# Nanobody design against an Enterococcus DUF4428 domain-containing protein

Target, the Enterococcus DUF4428 domain-containing protein: MKSMCELCDLNPGKIITFDNHSICKHCAEHLELKPKEIKDRTMESIIKRQEEIIKKDQAMQAKGNLCYLCEEETGKYFTSDFYRVGKSCLKKLKVSTWSVDKKSFADLQQIQELINKQSEIAKANEKNAEVYGNLCALCQDNKGKYLTSDNYQICKKCAGQLGVQGQGYTQTWTLKDLRNVQEDNRLFNPTTTIAGSIEFDEPEKKFRLVGSSKILPVSIIADYKILEKKIPISQKKTYLMIALVVSIF

Starting nanobody, numbered sequentially like the target: QVQLQESGGGLVQAGGSLRLSCAASGTTFRISPMGWYRQAPGKERELVAGILVIGITRYADSVKGRFTISRDNAKNTVYLQMNSLKPEDTAVYYCAVYAYDDDDYDTRQRYWGQGTQVTVSS

The two are predicted to dock like this:
Amino acid sequence: MKSMCELCDLNPGKIITFDNHSICKHCAEHLELKPKEIKDRTMESIIKRQEEIIKKDQAMQAKGNLCYLCEEETGKYFTSDFYRVGKSCLKKLKVSTWSVDKKSFADLQQIQELINKQSEIAKANEKNAEVYGNLCALCQDNKGKYLTSDNYQICKKCAGQLGVQGQGYTQTWTLKDLRNVQEDNRLFNPTTTIAGSIEFDEPEKKFRLVGSSKILPVSIIADYKILEKKIPISQKKTYLMIALVVSIF
Amino acid sequence: QVQLQESGGGLVQAGGSLRLSCAASGTTFRISPMGWYRQAPGKERELVAGILVIGITRYADSVKGRFTISRDNAKNTVYLQMNSLKPEDTAVYYCAVYAYDDDDYDTRQRYWGQGTQVTVSS
Repeated sequence: MKSMCELCDLNPGKIITFDNHSICKHCAEHLELKPKEIKDRTMESIIKRQEEIIKKDQAMQAKGNLCYLCEEETGKYFTSDFYRVGKSCLKKLKVSTWSVDKKSFADLQQIQELINKQSEIAKANEKNAEVYGNLCALCQDNKGKYLTSDNYQICKKCAGQLGVQGQGYTQTWTLKDLRNVQEDNRLFNPTTTIAGSIEFDEPEKKFRLVGSSKILPVSIIADYKILEKKIPISQKKTYLMIALVVSIF
Repeated sequence: QVQLQESGGGLVQAGGSLRLSCAASGTTFRISPMGWYRQAPGKERELVAGILVIGITRYADSVKGRFTISRDNAKNTVYLQMNSLKPEDTAVYYCAVYAYDDDDYDTRQRYWGQGTQVTVSS
């Protein structure tokens, strides 16, 4: 059942208010409300929000032709929904002045949120290399040599034991992931070895290749599923051989 | 497909007035911002005035106080009332709408009219 938006009467209203009125996505964006916020509102509350937004916009325009993102520089460029944006703000967002008229103001706000989140993560990670002094975050006994993806130090010994020796390999893992591998290795108790190449922990229904830190459930052999991101191409032939061996048994 | 039909352009003396109209039509479309752009010879296209579905209007600095944008939602038509026209307002005026494709709310497209010439003589 298609109902027209009860604010604009131009677009189908696919977002339903708490009291069963229809609002379109465009009106939601201009009201600066997410769909779930509209679902929790009455139509009366939506109309009051519209009045608030109109008053806010009038006040903003009275301050001159300022950028709506920073309210400091002149907004010489317009989004697809006619919000003024300044050149410096576009540069910070890595949005071309040639493409800004193809993006809504909401699109720019989303890009800004992603950049802010990435900056917060980078800030937190910057301190991680020093959390344990110059010591490995796993053993806390040896000097760190390699950095994880979240910037913790790992010594050569721990990296070797985990099969991630080398900065390029260690950098693909978080500290949490490496701790999980370390715990899996501690709990892995091989009961059977096939062809000197494959170790099975039969009670836990897991296996690994000899020399690998990657412990896998035997169930993936039956499905012929290989975690492509986690299994190097050079090892795929061996995993296909495992699938053949297990399917016989 | 959205189709835009502009009207109301022409020749007018400086200080005069002109009213542009743009009717948007199509089998199915979802629209929100509608606006007027202009392009003078040898210059880049620029926004003149825009209107959002919730009643917010915006204007280029050069036309504030002289131009008024309005919208008749029932007719899906936007108007540009141009008063106190100056020779520097001479340009091809384009109606634009930013609309979603039929059932795909994630895809937005800008649609342009063919333009209407406004010439302001001194």

All structures and mutation effects described here come from computation, not from experiment.

## R58→W and R108→N

The first template, meaning the best design so far, is the starting nanobody. Its R58, in CDR2, forms a salt bridge with target D57, hydrogen-bonds to the F82 backbone and lies against F82 and Y83. In CDR3, R108 pairs with target E29 and hydrogen-bonds to S104.

Predicted affinity falls sharply, and no reliable pose emerges. Both mutations remove a positive charge facing an acidic residue, so either could be responsible.

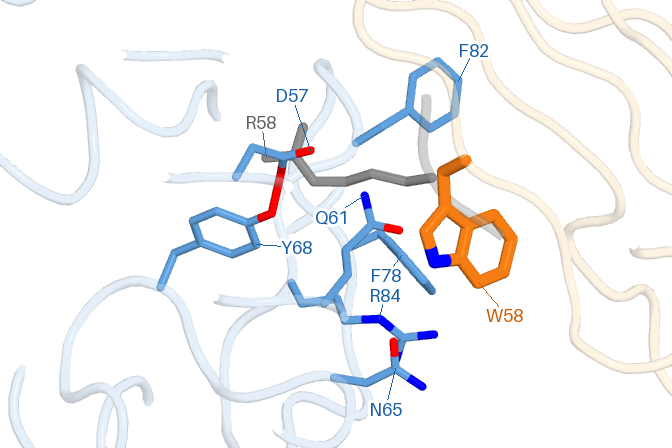
R58→W near target D57, Y68 and F82, with the old side chain gray, the new one orange and target residues blue. The close-ups each come from a single predicted structure, whose polar contacts are dashed; the text follows the consensus of the predictions, so the two can differ.

## R58→K

This variant changes only R58, the partner of target D57 and F82, and keeps its charge.

It underperforms badly in silico and cannot be placed on the target with confidence. Charge alone is evidently insufficient. Arginine's flat guanidinium can donate hydrogen bonds in several directions while packing against a ring, which lysine's amine probably cannot match.

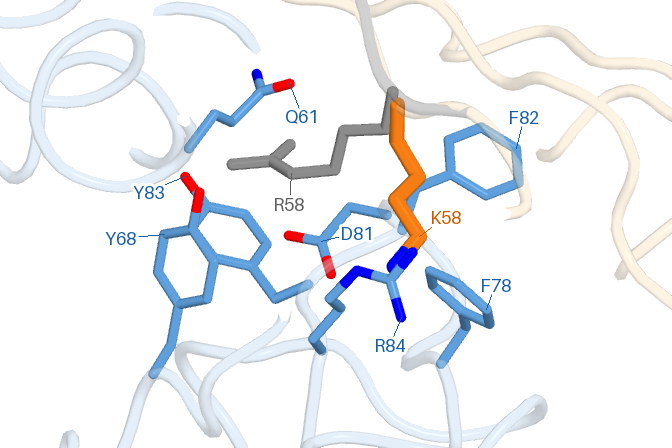
R58→K, laid onto the earlier design's pose, near target Y68, F82 and Y83.

## A96→V and Y105→M

Both positions are in CDR3. A96 has no persistent target contact, whereas Y105 rests on target K14 and K25 and hydrogen-bonds to K25 and the P12 backbone.

The pair is predicted to be beneficial and enters the template. V96 stays out of the interface, and M105 settles against target K25 and H26. Binder R58 gains a hydrogen bond to the D81 backbone, while binder D106 loses its salt bridge to K25. Flexible methionine may fit this helix better, but valine could also contribute from within the nanobody.

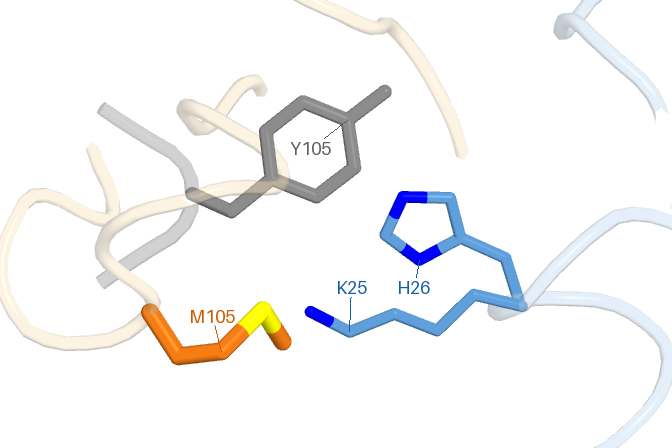
Y105→M beside target K25 and H26, with the old binder laid onto the new pose.

## R30→Y, G35→L, G50→N and T57→Y

In CDR1, R30 lies on target P12 and G35 grazes F82. In CDR2, G50 also skims F82, and the T57 backbone hydrogen-bonds to target Q61.

Together these mutations are expected to hurt severely, leaving no credible pose. Replacing both glycines may crowd F82, although no single mutation can be blamed.

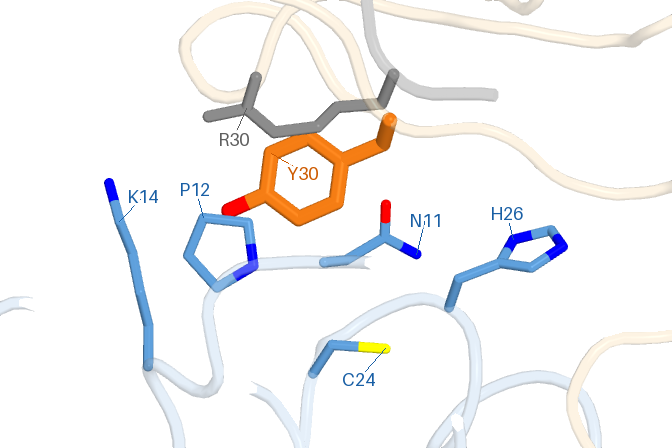
R30→Y near target N11, P12 and K14.

## P33→W and R108→S

P33, in CDR1, sits against target S80, D81 and F82. In the current template, R108 forms a salt bridge with target D107.

The variant is predicted to be strongly deleterious, and its binding mode is unresolved. Tryptophan may be too large for the space, and serine cannot replace the salt bridge, but the two effects are not separable.

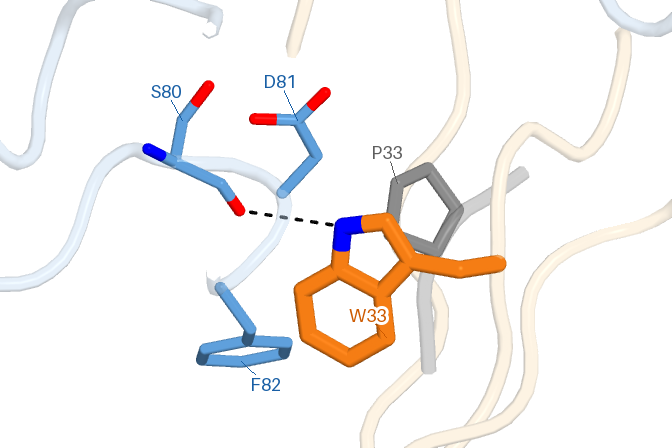
P33→W beside target S80, D81 and F82.

## L52→P

L52, in CDR2, packs against target H30, D81 and F82.

Predicted affinity rises, and proline is carried forward. P52 only brushes D81 and F82, but CDR1 shifts: I31 gains contacts with target L10 and N11, and P33 trades S80 for H26. Binder R58 loses its contacts with Y83 and the D81 backbone. The benefit is probably indirect, with a compact, rigid residue shaping CDR2 and letting its neighbors settle.

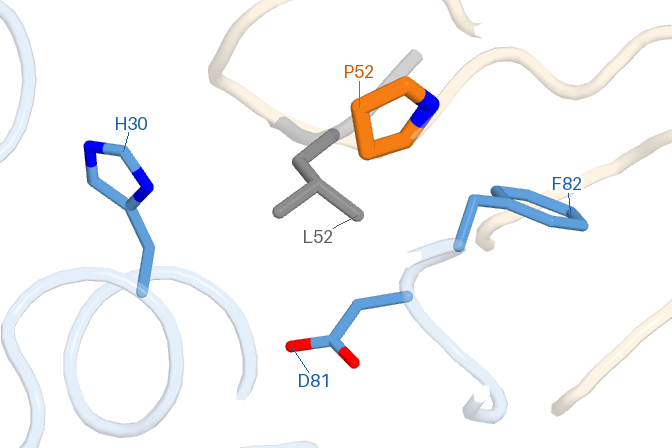
L52→P near target H30, D81 and F82.

## P52→L and Y100→F

The first mutation restores leucine where proline lightly touches target D81 and F82. The second removes the hydroxyl from Y100 in CDR3, which packs on target K25 and H26 and hydrogen-bonds to E29.

This variant underperforms the template in silico and is dropped. L52 contacts D81, and F100 lies against K25, H26 and E29 without the hydrogen bond. Binder I54 also loses target L7. The cost could come from either the lost proline or the lost hydroxyl.

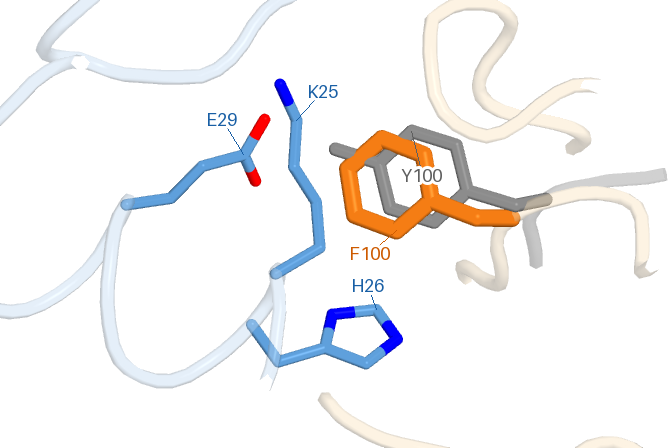
Y100→F beside target K25, H26 and E29.

## Y100→F

Here Y100 loses the hydroxyl that bonds to target E29, while P52 stays.

The mutation is expected to help and joins the template. F100 keeps the packing on target K25 and H26, suggesting that the ring matters more than the hydrogen bond, which may not repay the cost of shedding water. The previous variant differs only by L52, so its deficit traces to the leucine.

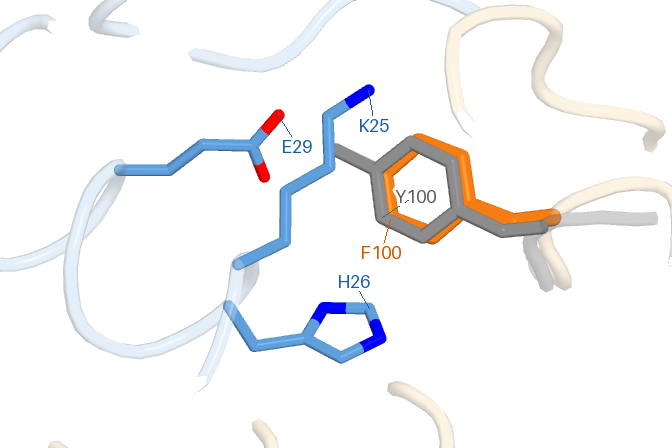
Y100→F with target K25, H26 and E29.

## P33→D

P33 now contacts target H26 and F82, and this mutation puts a small acidic residue in its place.

The change is predicted to be neutral, so the template keeps proline. D33 lies against target D81 instead. Binder R30 and V53 pick up contacts with L10, while I31 lets go of L10 and N11. These gains and losses plausibly cancel.

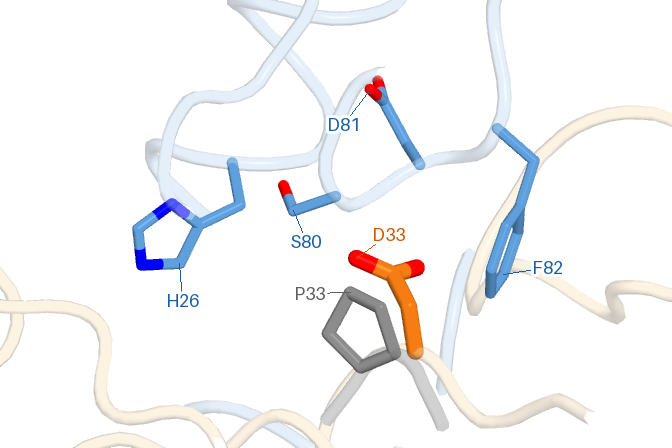
P33→D among target H26, S80, D81 and F82.

## I56→Y and Y98→R

I56, in CDR2, rests on the target helix at D57 and Q58. Y98, in CDR3, packs against target S80, F82 and D101 and hydrogen-bonds to the last of these.

Predicted affinity drops steeply, and the nanobody adopts a different pose. Y56 now meets target H30, and R98 contacts E6 and forms a salt bridge with D9. The new ion pair apparently cannot make up for the original fit, though which mutation drives the move is unclear.

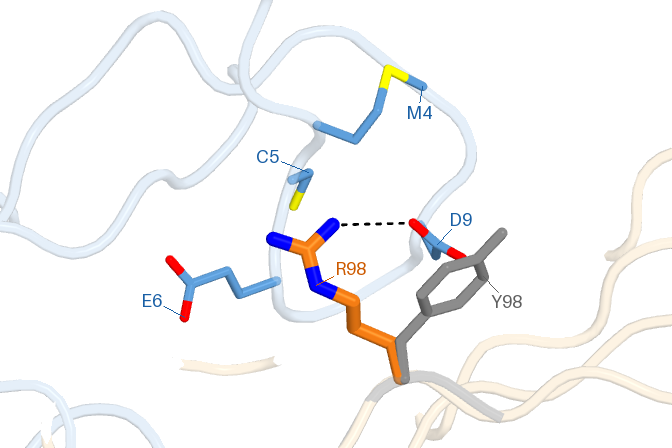
Y98→R near target E6 and D9, with the old binder laid onto the new pose.

## M34→G, P52→F, V53→T and R108→M

M34, in CDR1, grazes target F82, and P52 grazes D81 and F82. V53, in CDR2, packs on target C8 and H26. R108 has salt bridges to target E29 and D107 and hydrogen bonds to S80 and the K102 backbone.

The combination is predicted to be very harmful. G34 remains marginal, F52 reaches H30, D81 and F82, and T53 adds L10, but M108 touches only H26. Losing the arginine's polar network is one likely cost. Bulk at position 52 and a glycine at the normally buried position 34 may add to it.

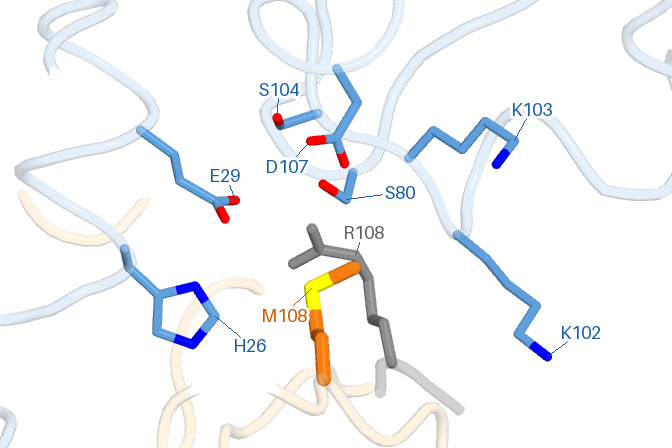
R108→M with target H26, E29, S80, K102 and D107.

## S32→N, P33→D, V53→I and Q109→E

In CDR1, S32 just reaches target H26, and P33 packs on H26 and F82. V53 lies against target C8 and H26, while Q109, in CDR3, has no lasting contact.

This variant outperforms the template in silico and replaces it. N32 hydrogen-bonds to target N11, D33 lies on S80 and D81, I53 covers C8 and L10, and E109 brushes K102. Binder R58 also gains a hydrogen bond to Y68. Longer side chains at 32 and 53 may reach this target loop more easily. Since P33→D alone is predicted to be harmless, the gain presumably needs at least one of the other mutations.

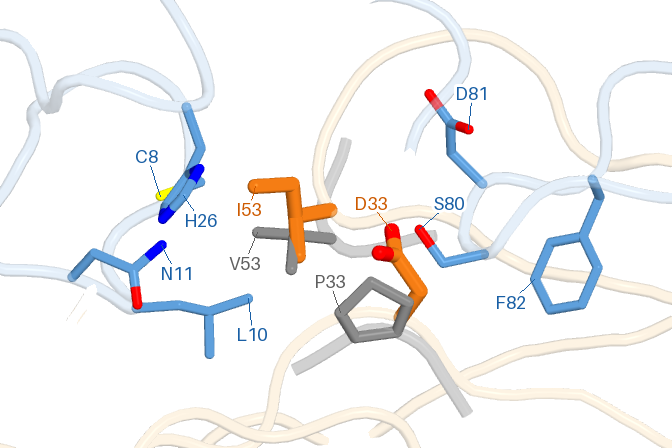
V53→I and P33→D near target C8, L10, S80 and D81.

## G50→S

G50 makes only glancing contact with target F82, and serine adds a small side chain there.

Even this addition is expected to hurt greatly. S50 packs on F82, but binder R58 loses both that ring and its hydrogen bond to Y68, and D33 loses S80. The serine seems to take up room that F82 needs, disturbing more valuable contacts.

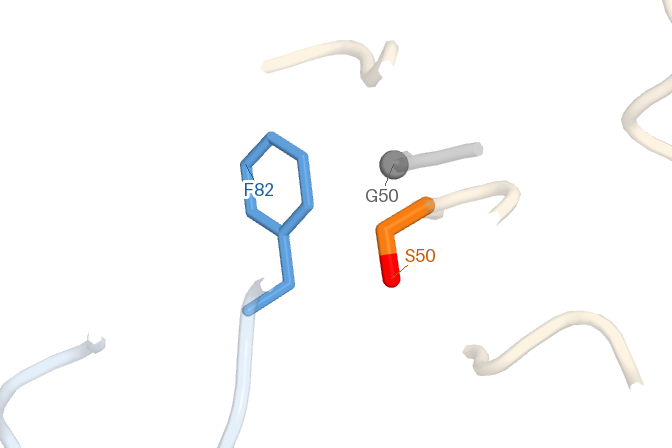
G50→S beside target F82.

## Y98→F

The mutation removes the hydroxyl from Y98, which hydrogen-bonds to target D101 and packs on it, S80 and F82.

Predicted affinity falls a long way. F98 retains only S80, and binder D33 and R108 lose their packing and hydrogen bond, respectively, to that serine. Unlike the hydroxyl at position 100, this one appears to hold its ring in place and support the surrounding contacts.

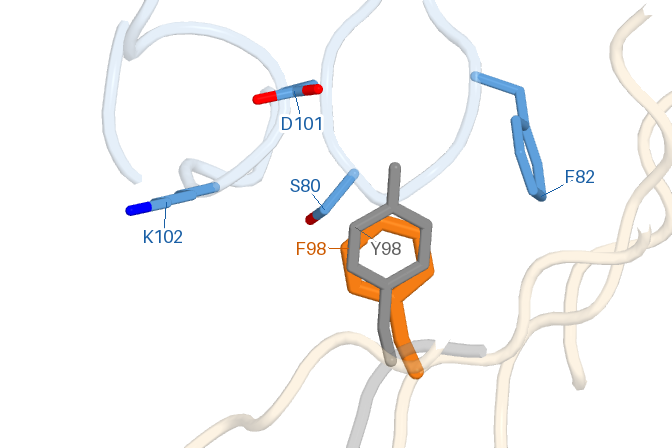
Y98→F among target S80, F82, D101 and K102.

## G50→P

Proline now replaces the glycine at the edge of target F82.

The result is predicted to be highly deleterious. P50 presses on F82, binder D33 moves from S80 and D81 to H30, and Y98 loses its hydrogen bond to target D101. As with serine, crowding is the likely cause, and proline may also distort the nanobody's strand.

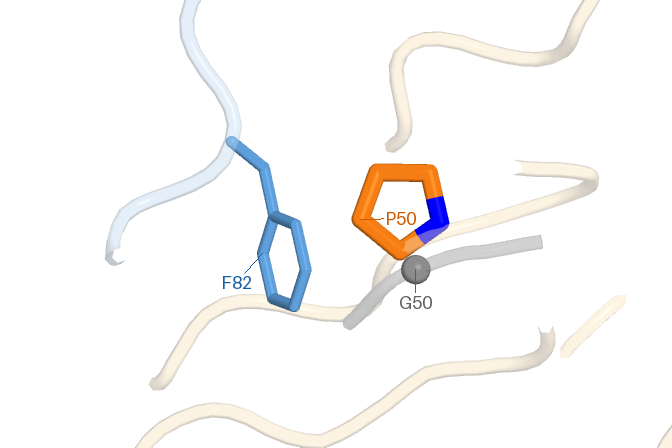
G50→P next to target F82.

## F100→N

F100 rests on target H26 in the current template, and this mutation swaps its ring for a small amide.

The variant underperforms in silico and is not kept. N100 still touches H26, but the hydrogen bonds from binder Y98 to target D101 and from R108 to S80 disappear. A broad nonpolar ring probably covers the histidine and steadies CDR3 better.

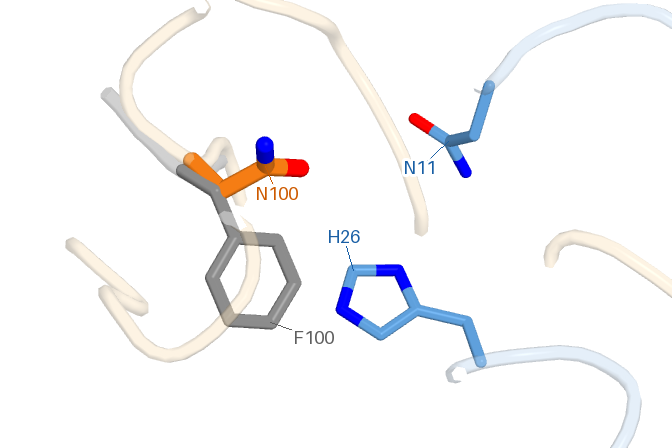
F100→N near target N11 and H26.

## N32→S, D33→A, I53→V and M105→Y

Three of these mutations restore starting residues. N32 hydrogen-bonds to target N11, D33 contacts S80 and D81, and I53 packs on C8 and L10. M105 lies on N11 and bonds to H26 through its backbone.

The set is predicted to be harmful, so the template stands. S32 gives up the N11 bond for contact with H26, A33 shifts to F82, and V53 keeps C8 and L10. Y105 packs on N11, K25 and H26 without the backbone bond. The lost hydrogen bonds may explain the decline, but no mutation is isolated.

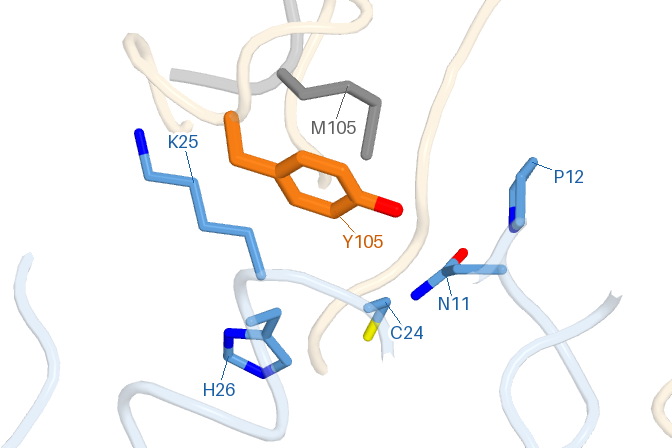
M105→Y near target N11, K25 and H26.

## The final design

The best design carries S32→N, P33→D, L52→P, V53→I, A96→V, Y100→F, Y105→M and Q109→E. It far outperforms the starting nanobody in silico, with a confidently modelled interface.

Final sequence: QVQLQESGGGLVQAGGSLRLSCAASGTTFRINDMGWYRQAPGKERELVAGIPIIGITRYADSVKGRFTISRDNAKNTVYLQMNSLKPEDTAVYYCVVYAFDDDDMDTRERYWGQGTQVTVSS

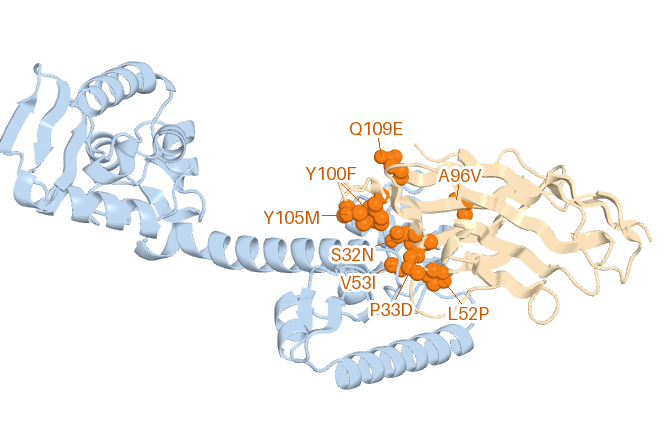
The final complex, with the target pale blue, the binder pale orange and side chains that differ from the start as orange spheres.

## What the target wants from a binder

The predictions point most clearly to the surface around target F82. They favor arginine at binder position 58, bridging to D57 and bonding to Y68 and the F82 backbone, and tyrosine at 98, with its hydroxyl on target D101. Position 50 is best left as glycine, apparently to leave room for F82. Even lysine at 58, phenylalanine at 98 or serine at 50 carries a large predicted cost.

Proline is favored over leucine at binder position 52, and phenylalanine over tyrosine or asparagine at 100, against target H26. Position 33 accepts proline or aspartate. Support for N32 and M105 near target N11, and for I53 on C8 and L10, comes only from combined mutations.

Binder R108 is worth keeping for its links to target S80, K102 and D107: every variant lacking it fares far worse in the predictions, although all carry other mutations. Binder L47 and I54 supply further nonpolar packing but are untested. Overall, the predictions favor preserving the polar anchors, refining the packing around them and avoiding added bulk beside F82.